The target is a glutaredoxin domain-containing protein from Saccharomycetales yeasts, and the binder is a nanobody.

Target sequence: MSKEYIERAQGLINRHPYLMLSKSWCPDCHYTYEIWNQYNVKEKVHIIELDKFEDQNEADELEKAFTEIAGRKWVPTIFFNGKILGTEEDLKAWTKEGKLTEIFKDSNLIN

Starting nanobody: QVQLVETGGGLVQAGGSLRLSCAASGNLDDDTVLGWFRQAPGKQRELVAAINSKGRALYADSVKGRFTISRDNTKGSVYLQMNSLKPEDTAVYYCAAGSRSPDSANMRYWGRGTQVTVSS

Structure prediction before any mutation:
């Protein structure tokens, strides 16, 4: 895994306040898209659909880099304000606990 | 190291039904997403439906309410129940498997395809 791709992935995480690593064929990623739509924030989230890259070798290397940074290979993986937030399982748990809106407010995703 | 074999295609009148089956062999991990794609002549291959190992399903808008994907994790099989078929559903249907593994961003394993033809 090249240092160039680690730097690129970290750059994406730092540059975008709300970043989501995704694959368009993944049902759990679409569950997450539904949450973005529910809160009217989909335009605020920079979504990287790895399967849609023209250069699939680039996509594969970038995914490896995100995996190294996150400590886990998974889609969806979500980063808020330069830090890992979690996955669809975390969103599901916070929804069940009634905490999701508070988390989004604390992260400035919503007012 | 996953082999996929589709069955159940054929010719059917509009308004009819077909059930596609796909037997997956080899090592499926807990991260494997199974799905159905289709390709009509001269068109790009498109996602029809996908399902994760816990049963969460995704459907293309064009098939919602008419098609149902299901899987049997003990048999390693995935199914597509296609109801209220239309001529525009005519295509080769492919079973596919994808992992969240970093070795590929796309569906890695594909079946040979099965023809579905819907006559008016």
């Amino acid at each position: 895994m090249s240092k160039e791709y680690i730097e690129r992935a970290q750059g994406l995480i730092n540059r975008h306040p709300y970043l989501m690593l995704s694959k368009s064929w993944c049902p759990d990623c679409h569950y997450t898209y539904e949450i973005w739509n529910q809160y009217n924030v989909k335009e605020k989230v920079h979504i990287i659909e790895l399967d849609k890259f023209e250069d699939q070798n680039e996509a594969d290397e970038l995914e490896k880099a995100f995996t190294e940074i996150a400590g886990r290979k998974w889609v969806p993986t979500i980063f808020f304000n330069g830090k890992i937030l979690g996955t669809e399982e975390d969103l599901k748990a916070w929804t069940k606990e009634g905490k999701l809106t508070e988390i989004f407010k604390d992260s400035n995703l919503i007012n | 190291q996953v082999q996929l074999v589709e069955t159940g295609g054929g010719l059917v009148q509009a308004g009819g039904s077909l059930r596609l089956s796909c037997a997956a062999s080899g090592n499926l991990d807990d991260d494997t997403v199974l799905g159905w794609f289709r390709q009509a002549p001269g068109k790009q291959r498109e996602l029809v439906a996908a399902i994760n190992s816990k049963g969460r399903a995704l459907y293309a808008d064009s098939v919602k309410g008419r098609f149902t994907i299901s899987r049997d994790n003990t048999k390693g099989s995935v199914y597509l129940q296609m109801n209220s078929l239309k001529p525009e559903d005519t295509a080769v249907y492919y079973c596919a498997a994808g992992s969240r593994s970093p070795d590929s961003a796309n569906m890695r394993y594909w079946g040979r395809g099965t023809q579905v033809t819907v006559s008016s």

The target's site spans a stretch containing Lys23, Trp25, Cys26, Pro27 and Asp28, a loop from Lys73 to Pro76, and helical residues including Asp60 and Glu89. Numbering is sequential along each chain, not an antibody scheme. Every structure and outcome here comes from computation, not an assay. Each mutant is made from and compared with the baseline, the best design so far.

## Mutant 1

What does V33S do in CDR1?

Result: It is predicted to weaken binding. Binder Val33 rests against target Trp25 and Pro27, while the serine mutant has no reliable pose. A small polar group probably suits these nonpolar rings less well.

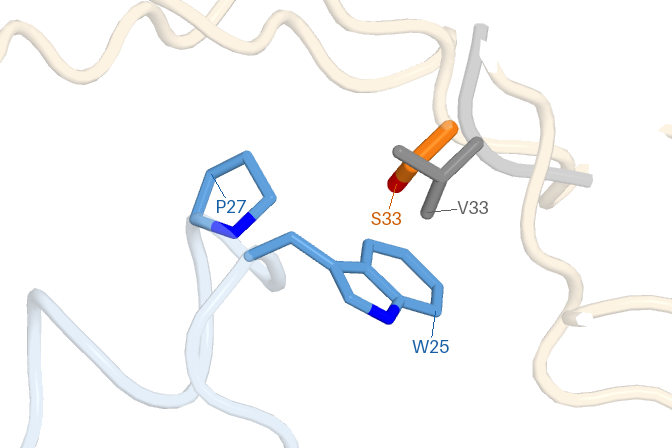
V33S beside target Trp25 and Pro27, with the old side chain gray, the new one orange and target residues blue. The close-ups each come from a single predicted structure, whose polar contacts are dashed; the description keeps to bonds found in a majority of the models.

## Mutant 2

How does L58D/R100G, spanning CDR2 and CDR3, fare?

Result: It scores far below the baseline, with an uncertain pose. Binder Leu58 covers target Trp25, Pro27 and His30; binder Arg100 forms a salt bridge with target Asp28 and touches Trp74 and Val75. Adding charge beside the rings or removing arginine's reach could each be costly.

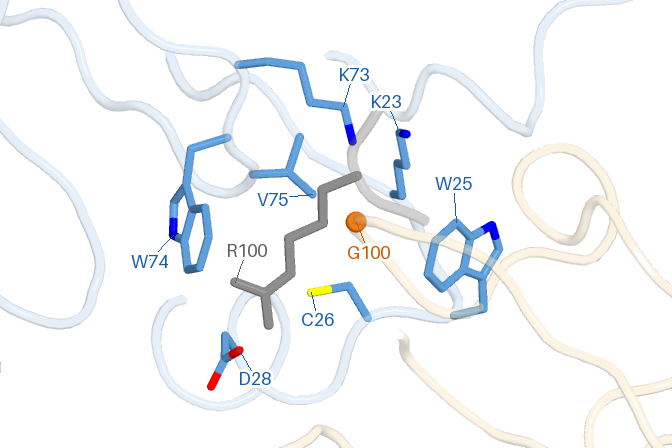
R100G overlaid on the earlier pose, with target residues including Asp28, Trp74 and Val75.

## Mutant 3

What follows from I51F in CDR2?

Result: It is predicted to impair binding severely. Binder Ile51 only grazes target Pro27, so contacts do not explain the loss of a dependable pose. Phenylalanine may disturb the nanobody's own packing.

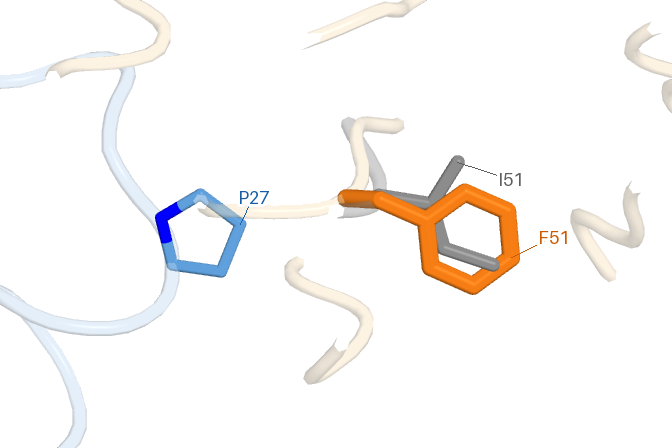
I51F overlaid on the earlier pose, near target Pro27.

## Mutant 4

How does S104E in CDR3 compare?

Result: It scores below the baseline and cannot be placed reliably. Binder Ser104 makes a backbone hydrogen bond to target Lys23, which does not itself require serine. The larger side chain may sit poorly in this loop.

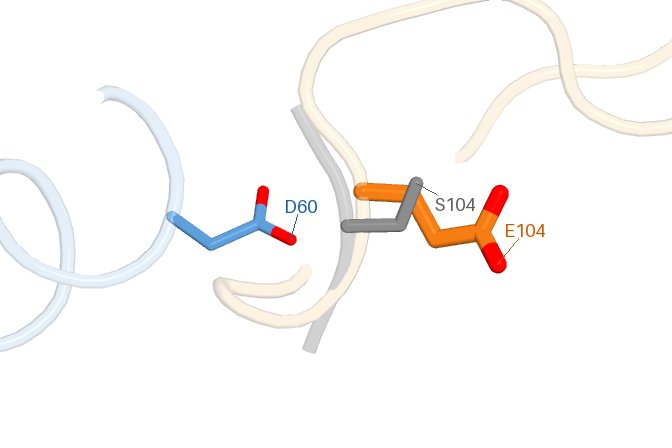
S104E with target Asp60.

## Mutant 5

What is the effect of N52T in CDR2?

Result: It is predicted to improve binding and becomes the baseline. Binder Asn52 hydrogen-bonds to target Asp28, whereas threonine leans against target Pro27. Nonpolar contact with the ring appears to be worth more here than that bond.

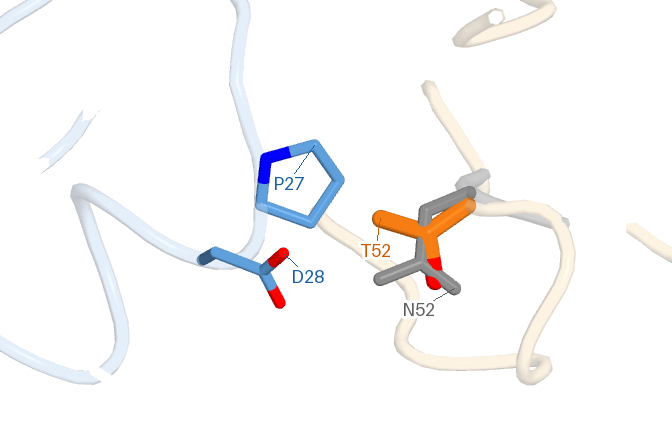
N52T with target Pro27 and Asp28.

## Mutant 6

What happens with S101Y in CDR3?

Result: It is predicted to weaken binding greatly. Binder Ser101 makes a backbone hydrogen bond to target Lys73, and the mutant's pose is uncertain. So close an approach may leave no room for tyrosine.

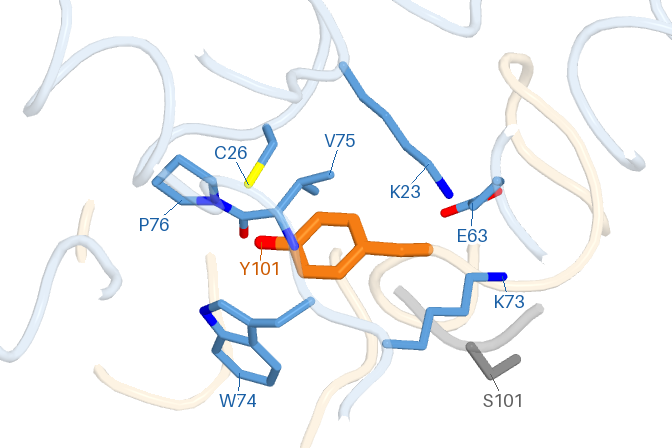
S101Y overlaid on the earlier pose, with target residues including Lys23, Lys73 and Trp74.

## Mutant 7

How does the CDR1 pair D31W/V33A fare?

Result: It scores far below the baseline, without a trustworthy pose. Binder Asp31 touches target Trp74, where tryptophan could be too bulky. Alanine offers target Trp25 and Pro27 less surface than valine, echoing V33S, but the two effects cannot be separated.

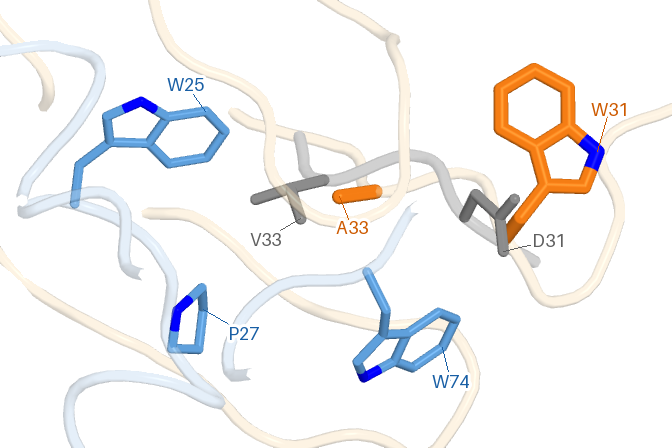
D31W/V33A with target Trp25, Pro27 and Trp74.

## Mutant 8

What does G98W do in CDR3?

Result: It scores level with the baseline, which stays. Tryptophan lies against target Trp25, which glycine hardly reaches. However, binder Ser104 and Ala105 lose backbone hydrogen bonds to target Lys23 and Trp25, and binder Asn106 loses packing with target Asp51. Gains and losses seem to cancel.

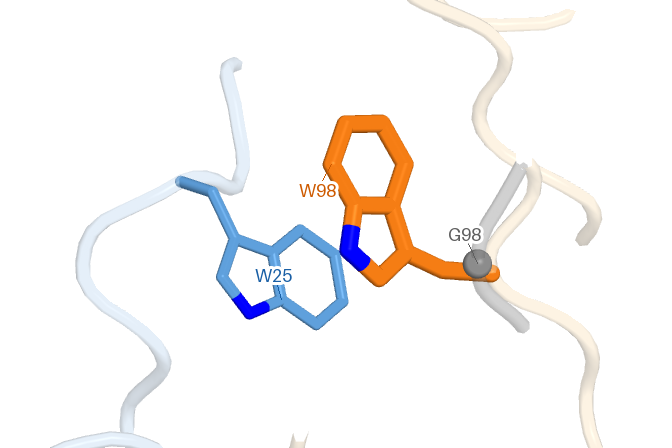
G98W with target Trp25.

## Mutant 9

What comes of R56L/A105D, in CDR2 and CDR3?

Result: The pair is predicted to impair binding. Leucine still touches target Pro27 and Asp28 and avoids arginine's like charge near Lys92, but loses the Asp28 salt bridge and Tyr31 contact. Binder Asp105 gives up alanine's backbone bonds and its contact with target Leu50, pairing with target Lys64 but sitting near acidic Asp60. Either edit could be responsible.

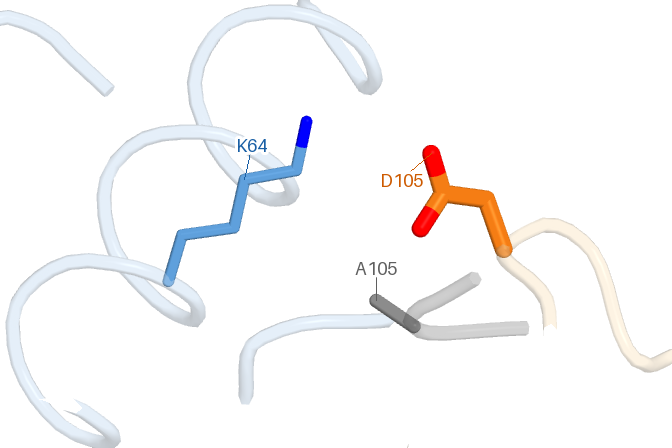
A105D with target Lys64, the old binder overlaid on the new pose.

## Mutant 10

How does T52K/S99D, also in CDR2 and CDR3, compare?

Result: It scores far below the baseline, and its placement is unreliable. Long, charged lysine may not fit where binder Thr52 meets target Pro27. Aspartate could instead upset the loop where binder Ser99 makes a backbone bond to target Lys23.

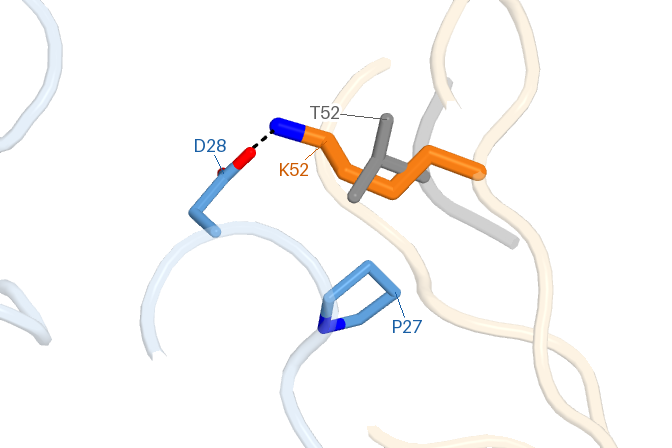
T52K with target Pro27 and Asp28.

## Mutant 11

What does L58S do in CDR2?

Result: Predicted binding is essentially unchanged, and the baseline stays. Serine keeps contact with target Pro27 and His30 but not Trp25. Binder framework residue Leu47 now reaches that tryptophan, and binder Arg100 reaches target Cys26, perhaps compensating.

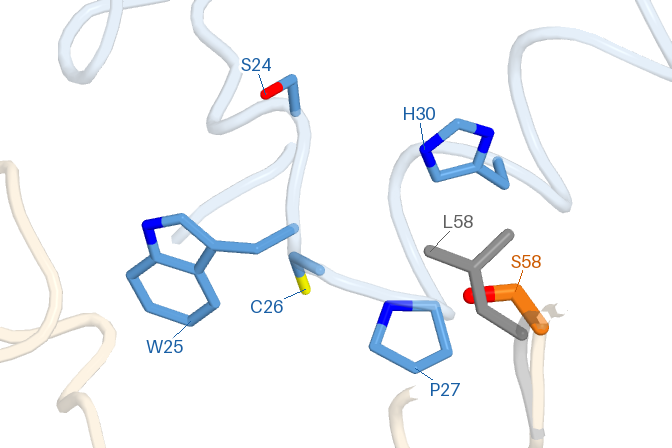
L58S with target residues including Trp25, Pro27 and His30.

## Mutant 12

What follows from L58V/S104R, in CDR2 and CDR3?

Result: It is predicted to impair binding sharply, leaving no dependable pose. Valine shortens the side chain over target Trp25, Pro27 and His30, while arginine adds bulk and charge where the binder's backbone meets target Lys23. The L58S and S104E results point toward S104R, though branched valine is not cleared.

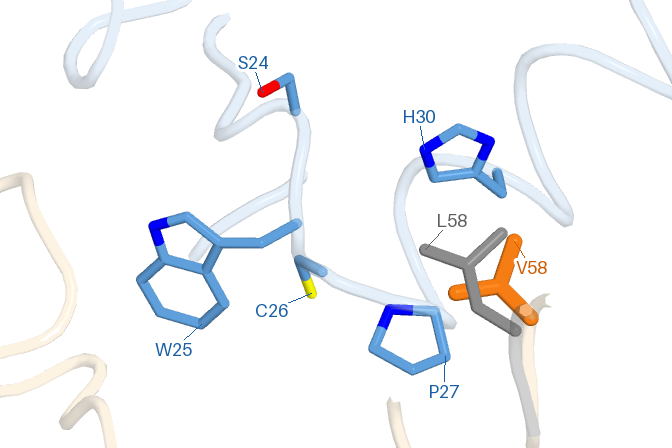
L58V with target residues including Trp25, Pro27 and His30.

## Mutant 13

What is the effect of K54D in CDR2?

Result: It is predicted to weaken binding. Binder Lys54 forms a salt bridge with target Glu89, whereas aspartate puts like charges together. That repulsion probably outweighs a new contact between binder Arg100 and target Cys26.

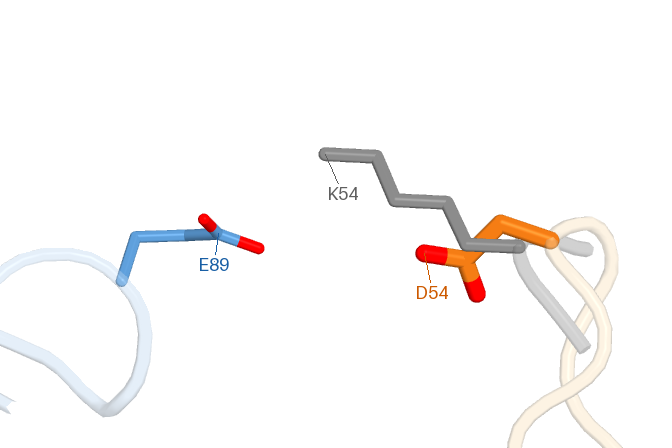
K54D with target Glu89.

## Mutant 14

How does I51F fare with Thr52 beside it in CDR2?

Result: It again scores far below the baseline, with an uncertain pose. Binder Ile51 still scarcely meets target Pro27, so a problem within the nanobody remains plausible.

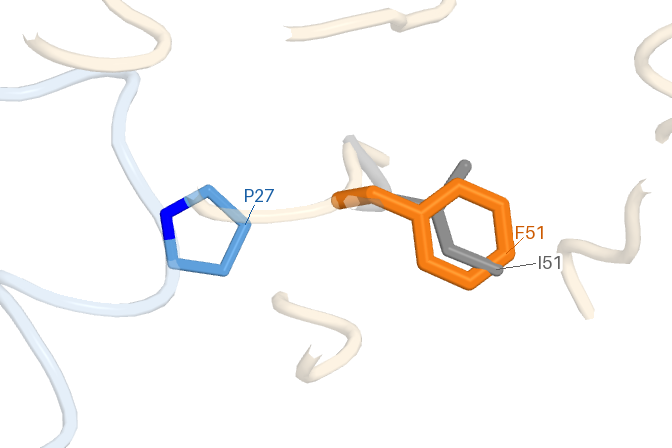
I51F overlaid on the baseline pose, near target Pro27.

## Mutant 15

What happens with P102G in CDR3?

Result: It is predicted to strengthen binding greatly and becomes the baseline. Proline rests against target Lys73, whereas glycine makes a backbone hydrogen bond to it. Binder Arg100 also gains contact with target Trp25 and Cys26. Removing proline frees a backbone NH and loosens the loop, probably letting it settle better.

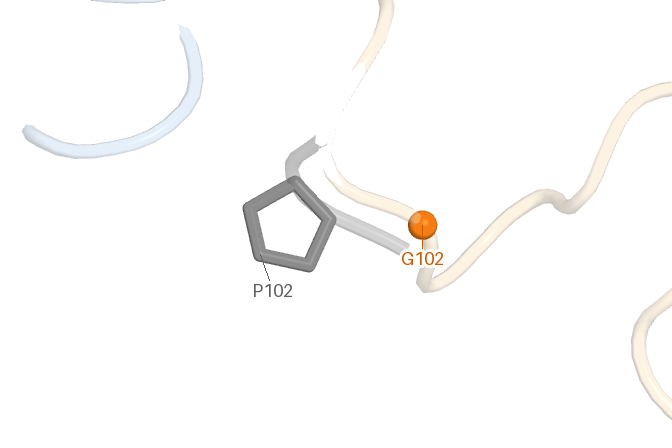
P102G, with the old binder overlaid on the new pose and no target residue close enough to draw.

## Mutant 16

How does the CDR3 pair G102K/N106P compare?

Result: It scores above the baseline and replaces it. Lysine keeps the backbone bond to target Lys73, so that bond does not need glycine. Proline touches target Gln56, giving up asparagine's hydrogen bonds to Asp51 and Gln56.

Binder Leu47 and Leu58 gain contact with target Trp25. Binder Arg100 fits against target Asp28 but loses a salt bridge to Glu88, and the backbone bonds from binder Ser104 and Ala105 to target Lys23 and Asp60 disappear. Better packing may outweigh these losses, but neither edit can be credited alone.

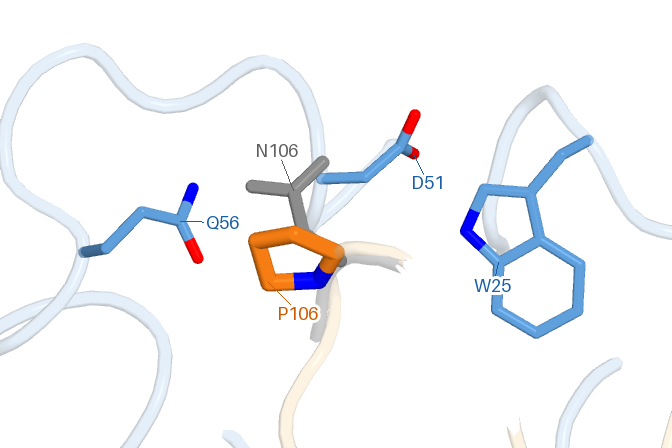
N106P with target Trp25, Asp51 and Gln56.

## Mutant 17

What does D103I do in CDR3?

Result: It is predicted to weaken binding greatly. Binder Asp103 makes a backbone bond to target Lys73, whereas isoleucine lies among charged target residues Asp60, Glu63, Lys64 and Lys73. Binder Lys102 and Arg100 lose hydrogen bonds to target Lys73 and Val75, although other contacts form. A nonpolar group in this polar patch probably shifts the loop unfavorably.

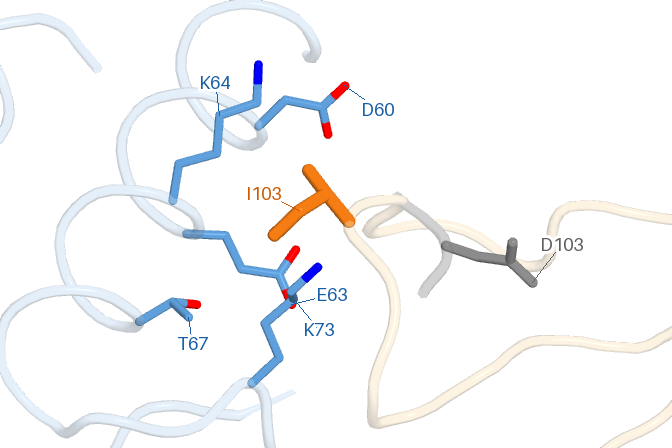
D103I with target residues including Asp60, Glu63, Lys64 and Lys73, the old binder overlaid on the new pose.

## Mutant 18

What comes of D31N in CDR1?

Result: It scores about the same as the baseline, which stays. Asparagine touches target Trp74 just as aspartate does, suggesting that this contact does not depend on charge.

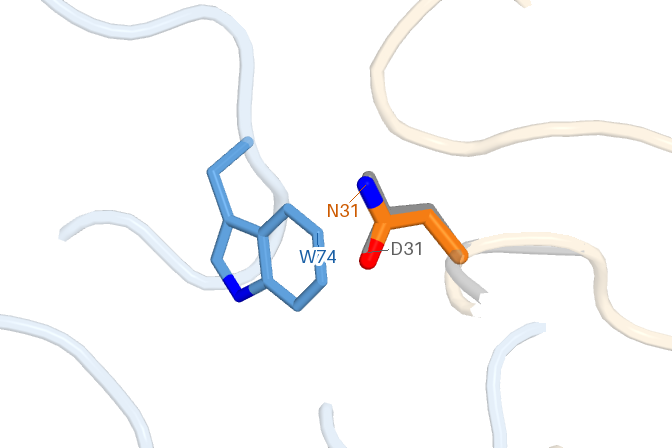
D31N with target Trp74.

## The final design

The best design is mutant 16, carrying N52T/P102K/N106P. It scores far above the starting nanobody, and its interface is predicted with confidence.

Final sequence: QVQLVETGGGLVQAGGSLRLSCAASGNLDDDTVLGWFRQAPGKQRELVAAITSKGRALYADSVKGRFTISRDNTKGSVYLQMNSLKPEDTAVYYCAAGSRSKDSAPMRYWGRGTQVTVSS

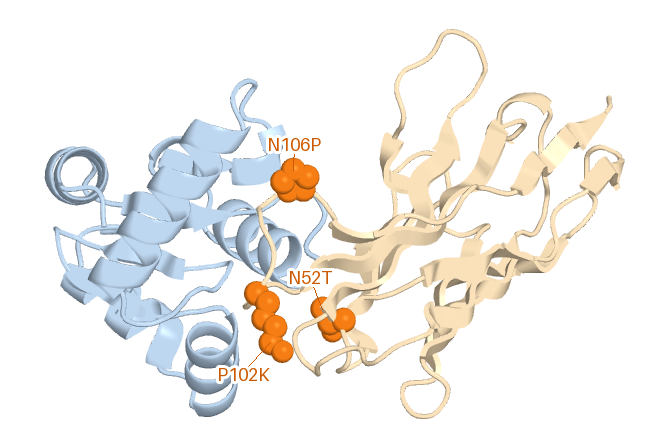
The final complex, with the target pale blue, the binder pale orange and side chains that differ from the start as orange spheres.

## What this target wants

The predictions favor nonpolar cover for target Trp25 and Pro27, supplied by binder Val33, Leu47, Ala50, Thr52, Leu58 and Met107. Position 58 tolerates serine, and position 31, against target Trp74, accepts aspartate or asparagine.

They also favor positive side chains facing the target's acids: binder Lys54 at Glu89, and binder Arg56 and Arg100 at Asp28. Only Lys54 is tested alone.

In CDR3, the modelled interface favors a non-proline residue at 102 and aspartate at 103, both bonding through the backbone to target Lys73. Proline at 106 is favored in combination with Lys102.

The predictions argue against aromatic bulk at binder positions 51 and 101, serine at 33, negative charge at 54, isoleucine at 103 and long charged side chains at 104.